Client: An arginine on one of the target's helices meets a cluster of aromatic side chains from the antibody's light chain. The target is the ATLF-like domain-containing protein from Eubacteriales, possibly just one domain of it, and the binder is an Fv, numbered sequentially along each chain.

Target: MAPLLDSRVLKAYQELHFDITIDGSVSYAGYFDARKQSITLREESDTVYHELGHFVAFIAGNVDTKANFQAIYQQEKNSFTGSRRIYAIQNASEYFAECFREYTLNPATLKSTCPQTFEAITNALDKITDNQVAQAKAFYGSIWTK

Starting Fv: VH: DVQLQESGPSLVKPSQTLSLTCSVTGDPSLVDLASWIRKFPGNRLEYMGYVNFKGNTYYNPSLKSRISITRDTSKNQYYLDLNSVTTEDTATYYCANDDLEYWGQGTLVTVSA VL: DIVLTQSPATLSVTPGNSVSLSCRASQSISKFVHWYQQKSHESPRLLIKAANKLESGIPSRFSGSGSGTDFTLSINSVETEDFGMYFCQQYHDWPLTFGGGTKLEIK

Computed backbone of the complex, before any changes:
Amino acid sequence: MAPLLDSRVLKAYQELHFDITIDGSVSYAGYFDARKQSITLREESDTVYHELGHFVAFIAGNVDTKANFQAIYQQEKNSFTGSRRIYAIQNASEYFAECFREYTLNPATLKSTCPQTFEAITNALDKITDNQVAQAKAFYGSIWTK
Amino acid sequence: DVQLQESGPSLVKPSQTLSLTCSVTGDPSLVDLASWIRKFPGNRLEYMGYVNFKGNTYYNPSLKSRISITRDTSKNQYYLDLNSVTTEDTATYYCANDDLEYWGQGTLVTVSA
Amino acid sequence: DIVLTQSPATLSVTPGNSVSLSCRASQSISKFVHWYQQKSHESPRLLIKAANKLESGIPSRFSGSGSGTDFTLSINSVETEDFGMYFCQQYHDWPLTFGGGTKLEIK
Repeated sequence: MAPLLDSRVLKAYQELHFDITIDGSVSYAGYFDARKQSITLREESDTVYHELGHFVAFIAGNVDTKANFQAIYQQEKNSFTGSRRIYAIQNASEYFAECFREYTLNPATLKSTCPQTFEAITNALDKITDNQVAQAKAFYGSIWTK
Repeated sequence: DVQLQESGPSLVKPSQTLSLTCSVTGDPSLVDLASWIRKFPGNRLEYMGYVNFKGNTYYNPSLKSRISITRDTSKNQYYLDLNSVTTEDTATYYCANDDLEYWGQGTLVTVSA
Repeated sequence: DIVLTQSPATLSVTPGNSVSLSCRASQSISKFVHWYQQKSHESPRLLIKAANKLESGIPSRFSGSGSGTDFTLSINSVETEDFGMYFCQQYHDWPLTFGGGTKLEIK
């Protein structure tokens, strides 16, 4: 379903028992829910990379909510050339997720137009380690049922 | 493919709240972000704000103290409330999707004593 | 707010002739411009996305160009169905804003 996905993301996603469900009855294109350990898509599409971007932000320590990324968003949102631009520039979290999709699908373009965002995503991916996965299990284990 | 349709009263008195509904049929995943736009007499268009499917909102600063945009996901409906209206709020009101590609037919709201 | 200034306000043309409609932004907005057509008693119809990408189902006589602050909508060989209002709209930053419009009318 996500053949271009960074192997560190795939490994962490599977080890934390997250799943991906296609549900044609939902009213949205895709939704990431860390509490339910799931991505739900209305149909198979590249929207999966947007939702996996939310997972990356989550597992890398909620990167999208941090002050330094919020500053990068304000600086670079107006340079973002990816599809769904109006949706992507509504806030830093949706911007991160859509930029992760572009990082995966069009990395040269993203690096050229949004270099600090590109670096932030690279750094977030570098934080996805076995230790980080273990910390997530320890912190969320009492909430997660999978 | 998606269709949007505005509904609500066509006449509102000054100082009251203007309340409109946007109903979505077809593929609701094409409306991850529901926008409200209005067109004044004289053809000036103004972007009012949005609500996304998670319930997050943006309001044009020119309207920030008076506007509320909400949703009901179970009904695929989006709502606009504009408080304390004056005759200057007389306009045709539209809802539209993420890219402003699909627009409703528009509904004329007249504010008159 | 980013101001979009459209010119001319009214453009009179004989069917069969070609026209260009101008949209100027108060600051650089890259290619983040949409063009709309609106006929009387209808909702806006998206013609051009991202300054130059023709929307599906729009006749090829419509085209868009420009980048930065200056944008143009071109109609090659205007047909009688093309008369109406034309708006540019920027999506570079919030709030989204629209130009004042150009009325295309029969000469």

How should I read the outcomes?

Consultant: As predictions: both the structures and the effect of each mutation are computed, not measured. Each round is compared with the incumbent, the best design so far.

Client: What does heavy-chain Y50G do in CDR-H2?

Consultant: It ranks worse. Tyr50 rests against the target's Gln90, and with glycine there is no reliable pose. Removing the ring probably costs that contact and loosens the strand.

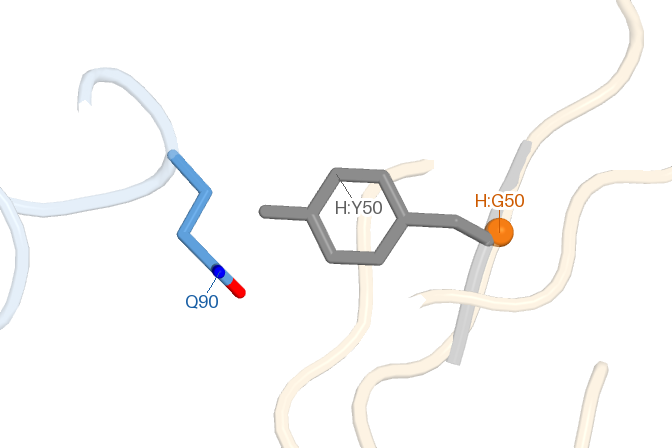
Heavy-chain Y50G by target Gln90, with the old side chain gray, the new one orange and the target blue. Throughout, dashed lines are the polar contacts of just the one model drawn; only those that persist from model to model count as bonds in the text.

Client: And heavy-chain S29F, in CDR-H1?

Consultant: Predicted affinity is far lower. Ser29 nestles against target Tyr28 and Ala29, while the variant has no dependable placement. A phenyl ring is probably too big for so close an approach to the loop.

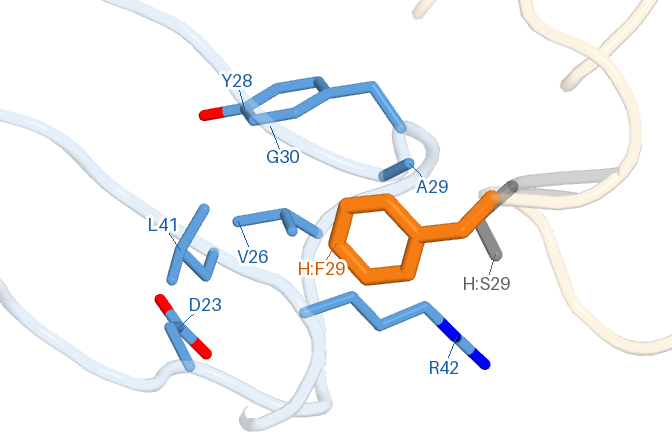
Heavy-chain S29F, laid onto the earlier pose, near target Tyr28, Ala29 and Arg42.

Client: What about heavy-chain L33V/N52S?

Consultant: The pair ranks far worse. Leu33 in CDR-H1 touches target Ile86 and Tyr87, and Asn52 in CDR-H2 hydrogen-bonds to Gln90. Both replacements are shorter and may fall out of reach, but the pose becomes uncertain and neither can be blamed alone.

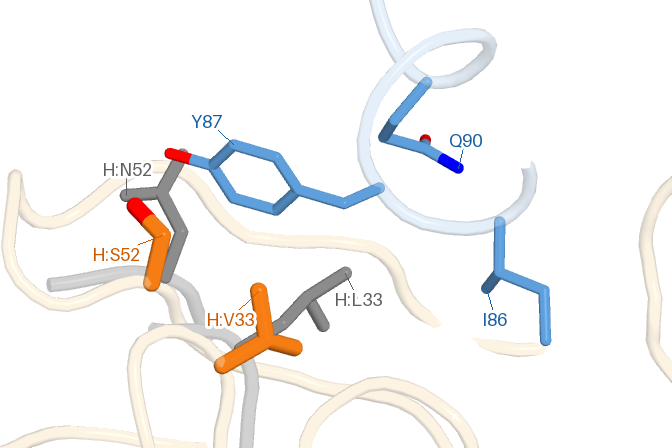
Heavy-chain L33V/N52S near target Ile86, Tyr87 and Gln90.

Client: How does light-chain Y91W fare in CDR-L3?

Consultant: It is expected to hurt badly. Tyr91 lies against target Arg85 and Ile86, and its backbone hydrogen-bonds to Arg85. Tryptophan yields no convincing complex, perhaps because its broader ring disturbs that fit.

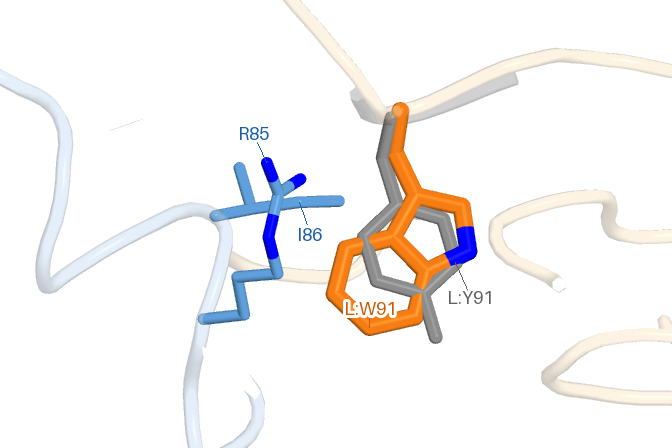
Light-chain Y91W beside target Arg85 and Ile86.

Client: And heavy-chain N52P?

Consultant: That ranks far worse, with no trustworthy pose. Proline cannot reproduce the amide's hydrogen bond to target Gln90, and it may distort CDR-H2 as well.

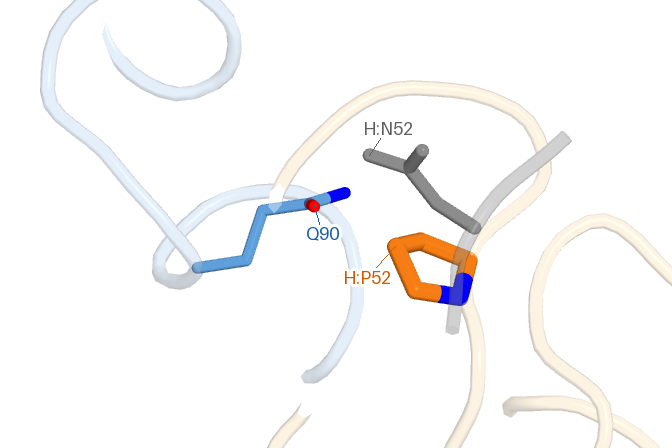
Heavy-chain N52P beside target Gln90.

Client: What happens with light-chain H92Y, in CDR-L3?

Consultant: It ranks better and becomes the incumbent. Like histidine, tyrosine leans on target Asn78 and hydrogen-bonds to Arg85 through its backbone. Elsewhere, heavy-chain Asp32 loses its hydrogen bond to the target's Ala29 backbone. The larger ring may cover Asn78 better, though the contacts do not explain the gain.

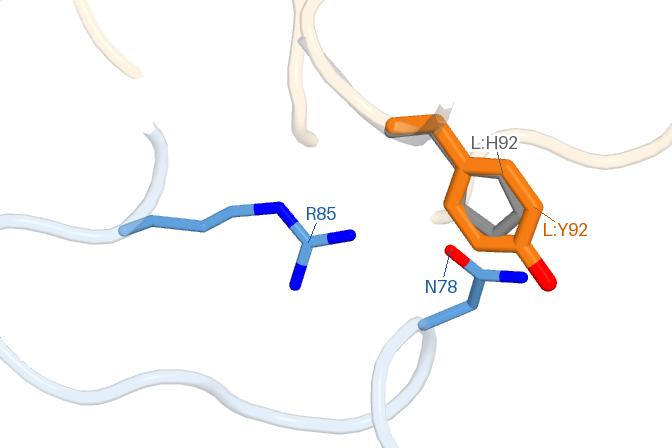
Light-chain H92Y with target Asn78 and Arg85.

Client: What about heavy-chain D32P with light-chain K31I, each in its chain's first CDR?

Consultant: Predicted affinity is far higher, and both are carried forward. Asp32 forms a salt bridge with target Arg84 and touches Tyr87; proline drops the charge and sits against both. Heavy-chain Asp98, Arg84's other partner, gains contact with Tyr87, while heavy-chain Pro28 loses touch with Arg42. Light-chain position 31 has no consistent target contact before or after. Proline may stiffen the loop and suit the aromatic surface, but its share cannot be separated from isoleucine's.

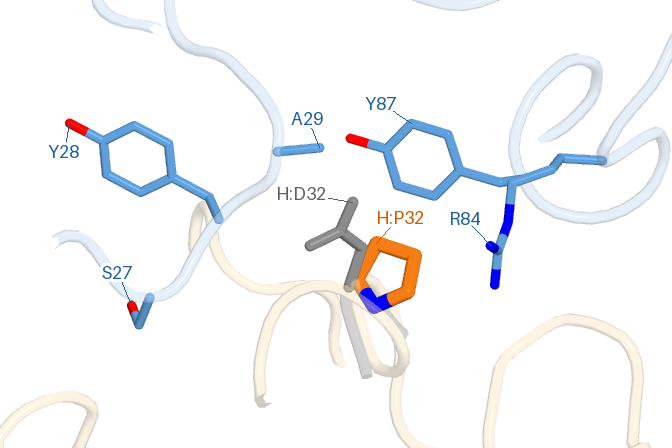
Heavy-chain D32P near target Ala29, Arg84 and Tyr87.

Client: And heavy-chain K54F, in CDR-H2, with light-chain Y91E?

Consultant: Together they rank far worse. Lys54 touches target Tyr31 and pairs with Glu94; phenylalanine contacts Tyr28 and Tyr31 but forfeits the salt bridge. Light-chain Glu91 keeps the backbone bond to Arg85 and the Ile86 contact, yet no longer lies along the arginine.

The pose also shifts. The binder gains contacts at target Ile86 and Tyr87, but heavy-chain Asp27 loses its salt bridge to Arg42, and heavy-chain Ser29 its hold on Ser27 and Tyr28. The losses seem to outweigh the gains, and either mutation could be responsible.

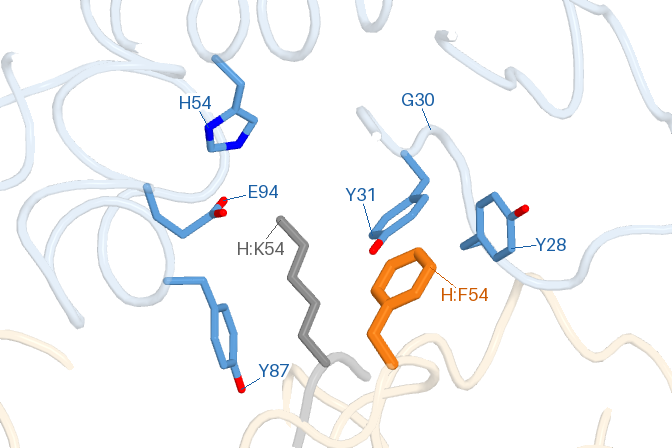
Heavy-chain K54F near target Tyr28, Tyr31 and Glu94.

Client: What does light-chain F32E do in CDR-L1?

Consultant: It is expected to hurt a great deal. Phe32 covers target Thr81 and Arg85. Glutamate keeps touching Arg85 and adds a salt bridge to it, but loses Thr81. An exposed charge pair, competing with water, apparently cannot replace a flat ring here.

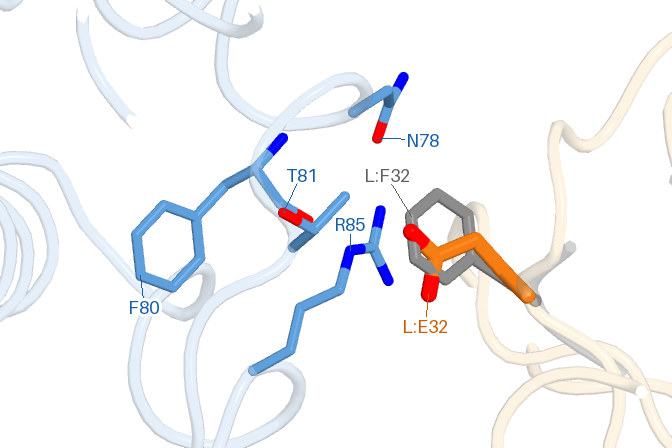
Light-chain F32E beside target Thr81 and Arg85.

Client: And heavy-chain F53H, in CDR-H2?

Consultant: It ranks worse. Phe53 sits against target Tyr28 and Tyr31. Histidine keeps Tyr28 but trades Tyr31 for contact and a hydrogen bond with Tyr87, while heavy-chain Pro28 regains Arg42. The nonpolar ring probably suits this aromatic patch better.

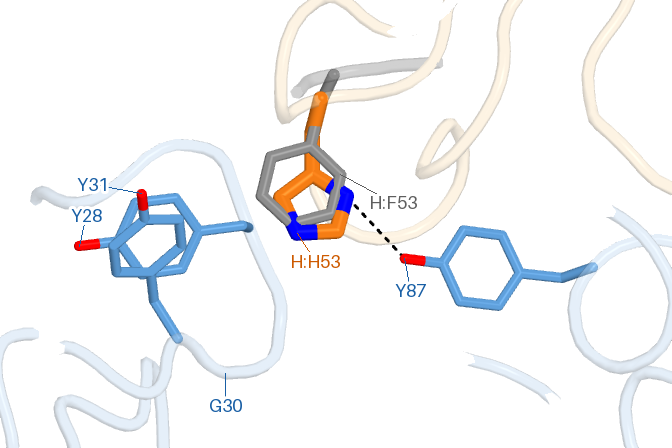
Heavy-chain F53H among target Tyr28, Tyr31 and Tyr87.

Client: How about light-chain W94Q, in CDR-L3?

Consultant: Predicted affinity is higher, making this the new incumbent. Tryptophan presses against target Ile86 and Gln90, whereas glutamine only grazes Ile86. Heavy-chain Pro28 recovers its Arg42 contact, and light-chain Asp93 loses its salt bridge to Lys77. Shedding bulk might let the rest settle, but the contacts offer no clear explanation.

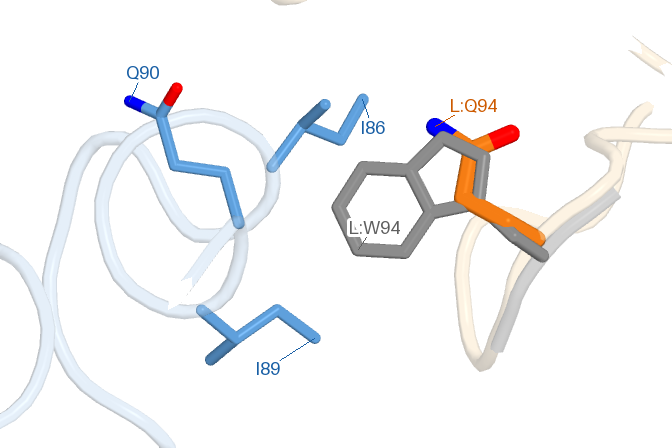
Light-chain W94Q near target Ile86, Ile89 and Gln90.

Client: What about heavy-chain P28Y/Y50R?

Consultant: That combination ranks far worse and cannot be placed reliably. Pro28 in CDR-H1 fits against target Ser27 and Arg42, while Tyr50 by now only brushes Gln90. Added bulk at 28 or positive charge at 50 could be the cause; neither is tested alone.

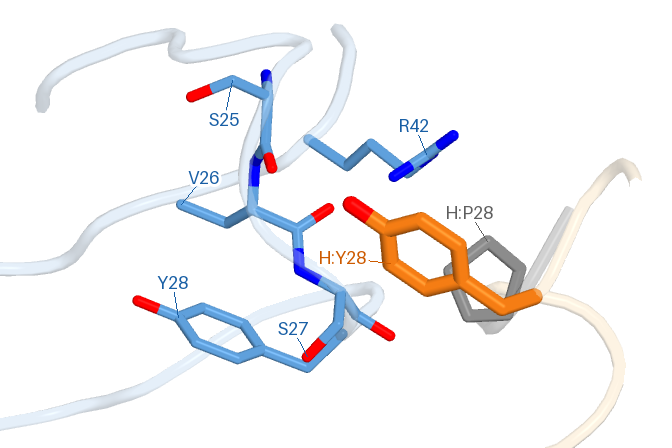
Heavy-chain P28Y, laid onto the earlier pose, near target Ser27 and Arg42.

Client: And heavy-chain F53W?

Consultant: It is expected to hurt. Tryptophan preserves phenylalanine's contacts with target Tyr28 and Tyr31 and adds a hydrogen bond to Tyr87, so lost contacts are not the explanation. As with histidine, that bond brings no net benefit, suggesting that phenylalanine's shape and nonpolar character fit best.

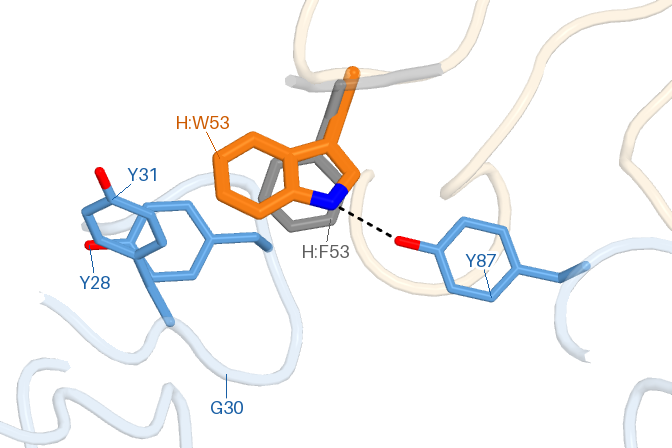
Heavy-chain F53W among target Tyr28, Tyr31 and Tyr87.

Client: What does heavy-chain L33Y with light-chain D93N do?

Consultant: Predicted affinity drops sharply, and no credible pose remains. Heavy-chain Leu33 contacts target Tyr87, and light-chain Asp93 touches and hydrogen-bonds to Asn78. Tyrosine may crowd the helix, or neutralizing the aspartate may weaken its bond; the pairing leaves this open.

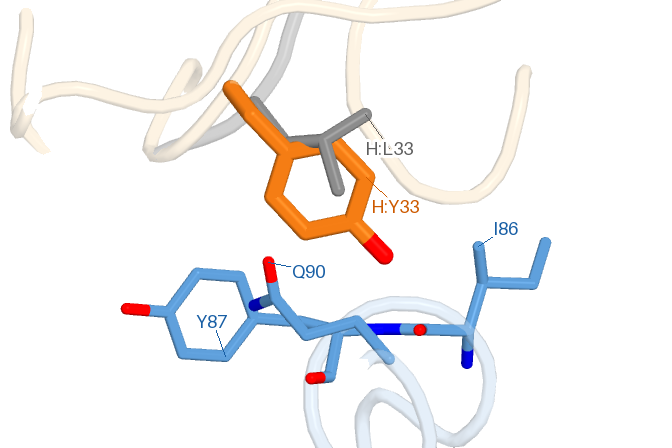
Heavy-chain L33Y, laid onto the earlier pose, near target Ile86, Tyr87 and Gln90.

Client: Which design is best overall?

Consultant: The one carrying heavy-chain D32P and light-chain K31I/H92Y/W94Q. It ranks far better than the start, with a confidently predicted interface.

Final Fv: VH: DVQLQESGPSLVKPSQTLSLTCSVTGDPSLVPLASWIRKFPGNRLEYMGYVNFKGNTYYNPSLKSRISITRDTSKNQYYLDLNSVTTEDTATYYCANDDLEYWGQGTLVTVSA VL: DIVLTQSPATLSVTPGNSVSLSCRASQSISIFVHWYQQKSHESPRLLIKAANKLESGIPSRFSGSGSGTDFTLSINSVETEDFGMYFCQQYYDQPLTFGGGTKLEIK

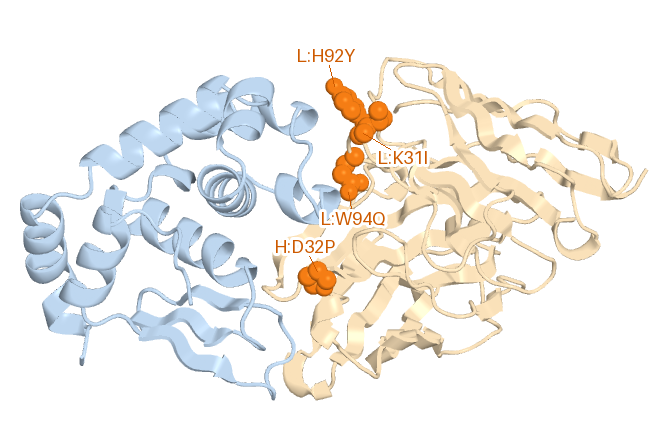
The final complex, with the target pale blue, the binder pale orange and side chains that differ from the start as orange spheres.

Client: So what does this target want from a binder?

Consultant: The predictions favor close-fitting rings around the stretch from target Arg84 to Tyr87. On the light chain, that means Phe32 over Thr81 and Arg85, Tyr91 against Arg85 and Ile86, and Tyr92 at Asn78, with the backbones of 91 and 92 bonding to Arg85. Glutamine is preferred to tryptophan at 94.

On the heavy chain, they favor compact Pro28 and Ser29 against the target's Ser27 loop, Pro32 and Leu33 at Tyr87, Phe53 against Tyr28 and Tyr31, and tyrosine over glycine at 50. The best design also retains heavy-chain Asn52's hydrogen bond to Gln90 and the salt bridges from heavy-chain Asp27, Lys54 and Asp98 to Arg42, Glu94 and Arg84, respectively. Support for Pro28, Pro32, Leu33 and Lys54 comes only from paired mutations.

The predictions argue against extra bulk at heavy-chain 29 or light-chain 91, proline at heavy-chain 52, and giving up either light-chain Phe32 or heavy-chain Phe53 for a new salt bridge or hydrogen bond.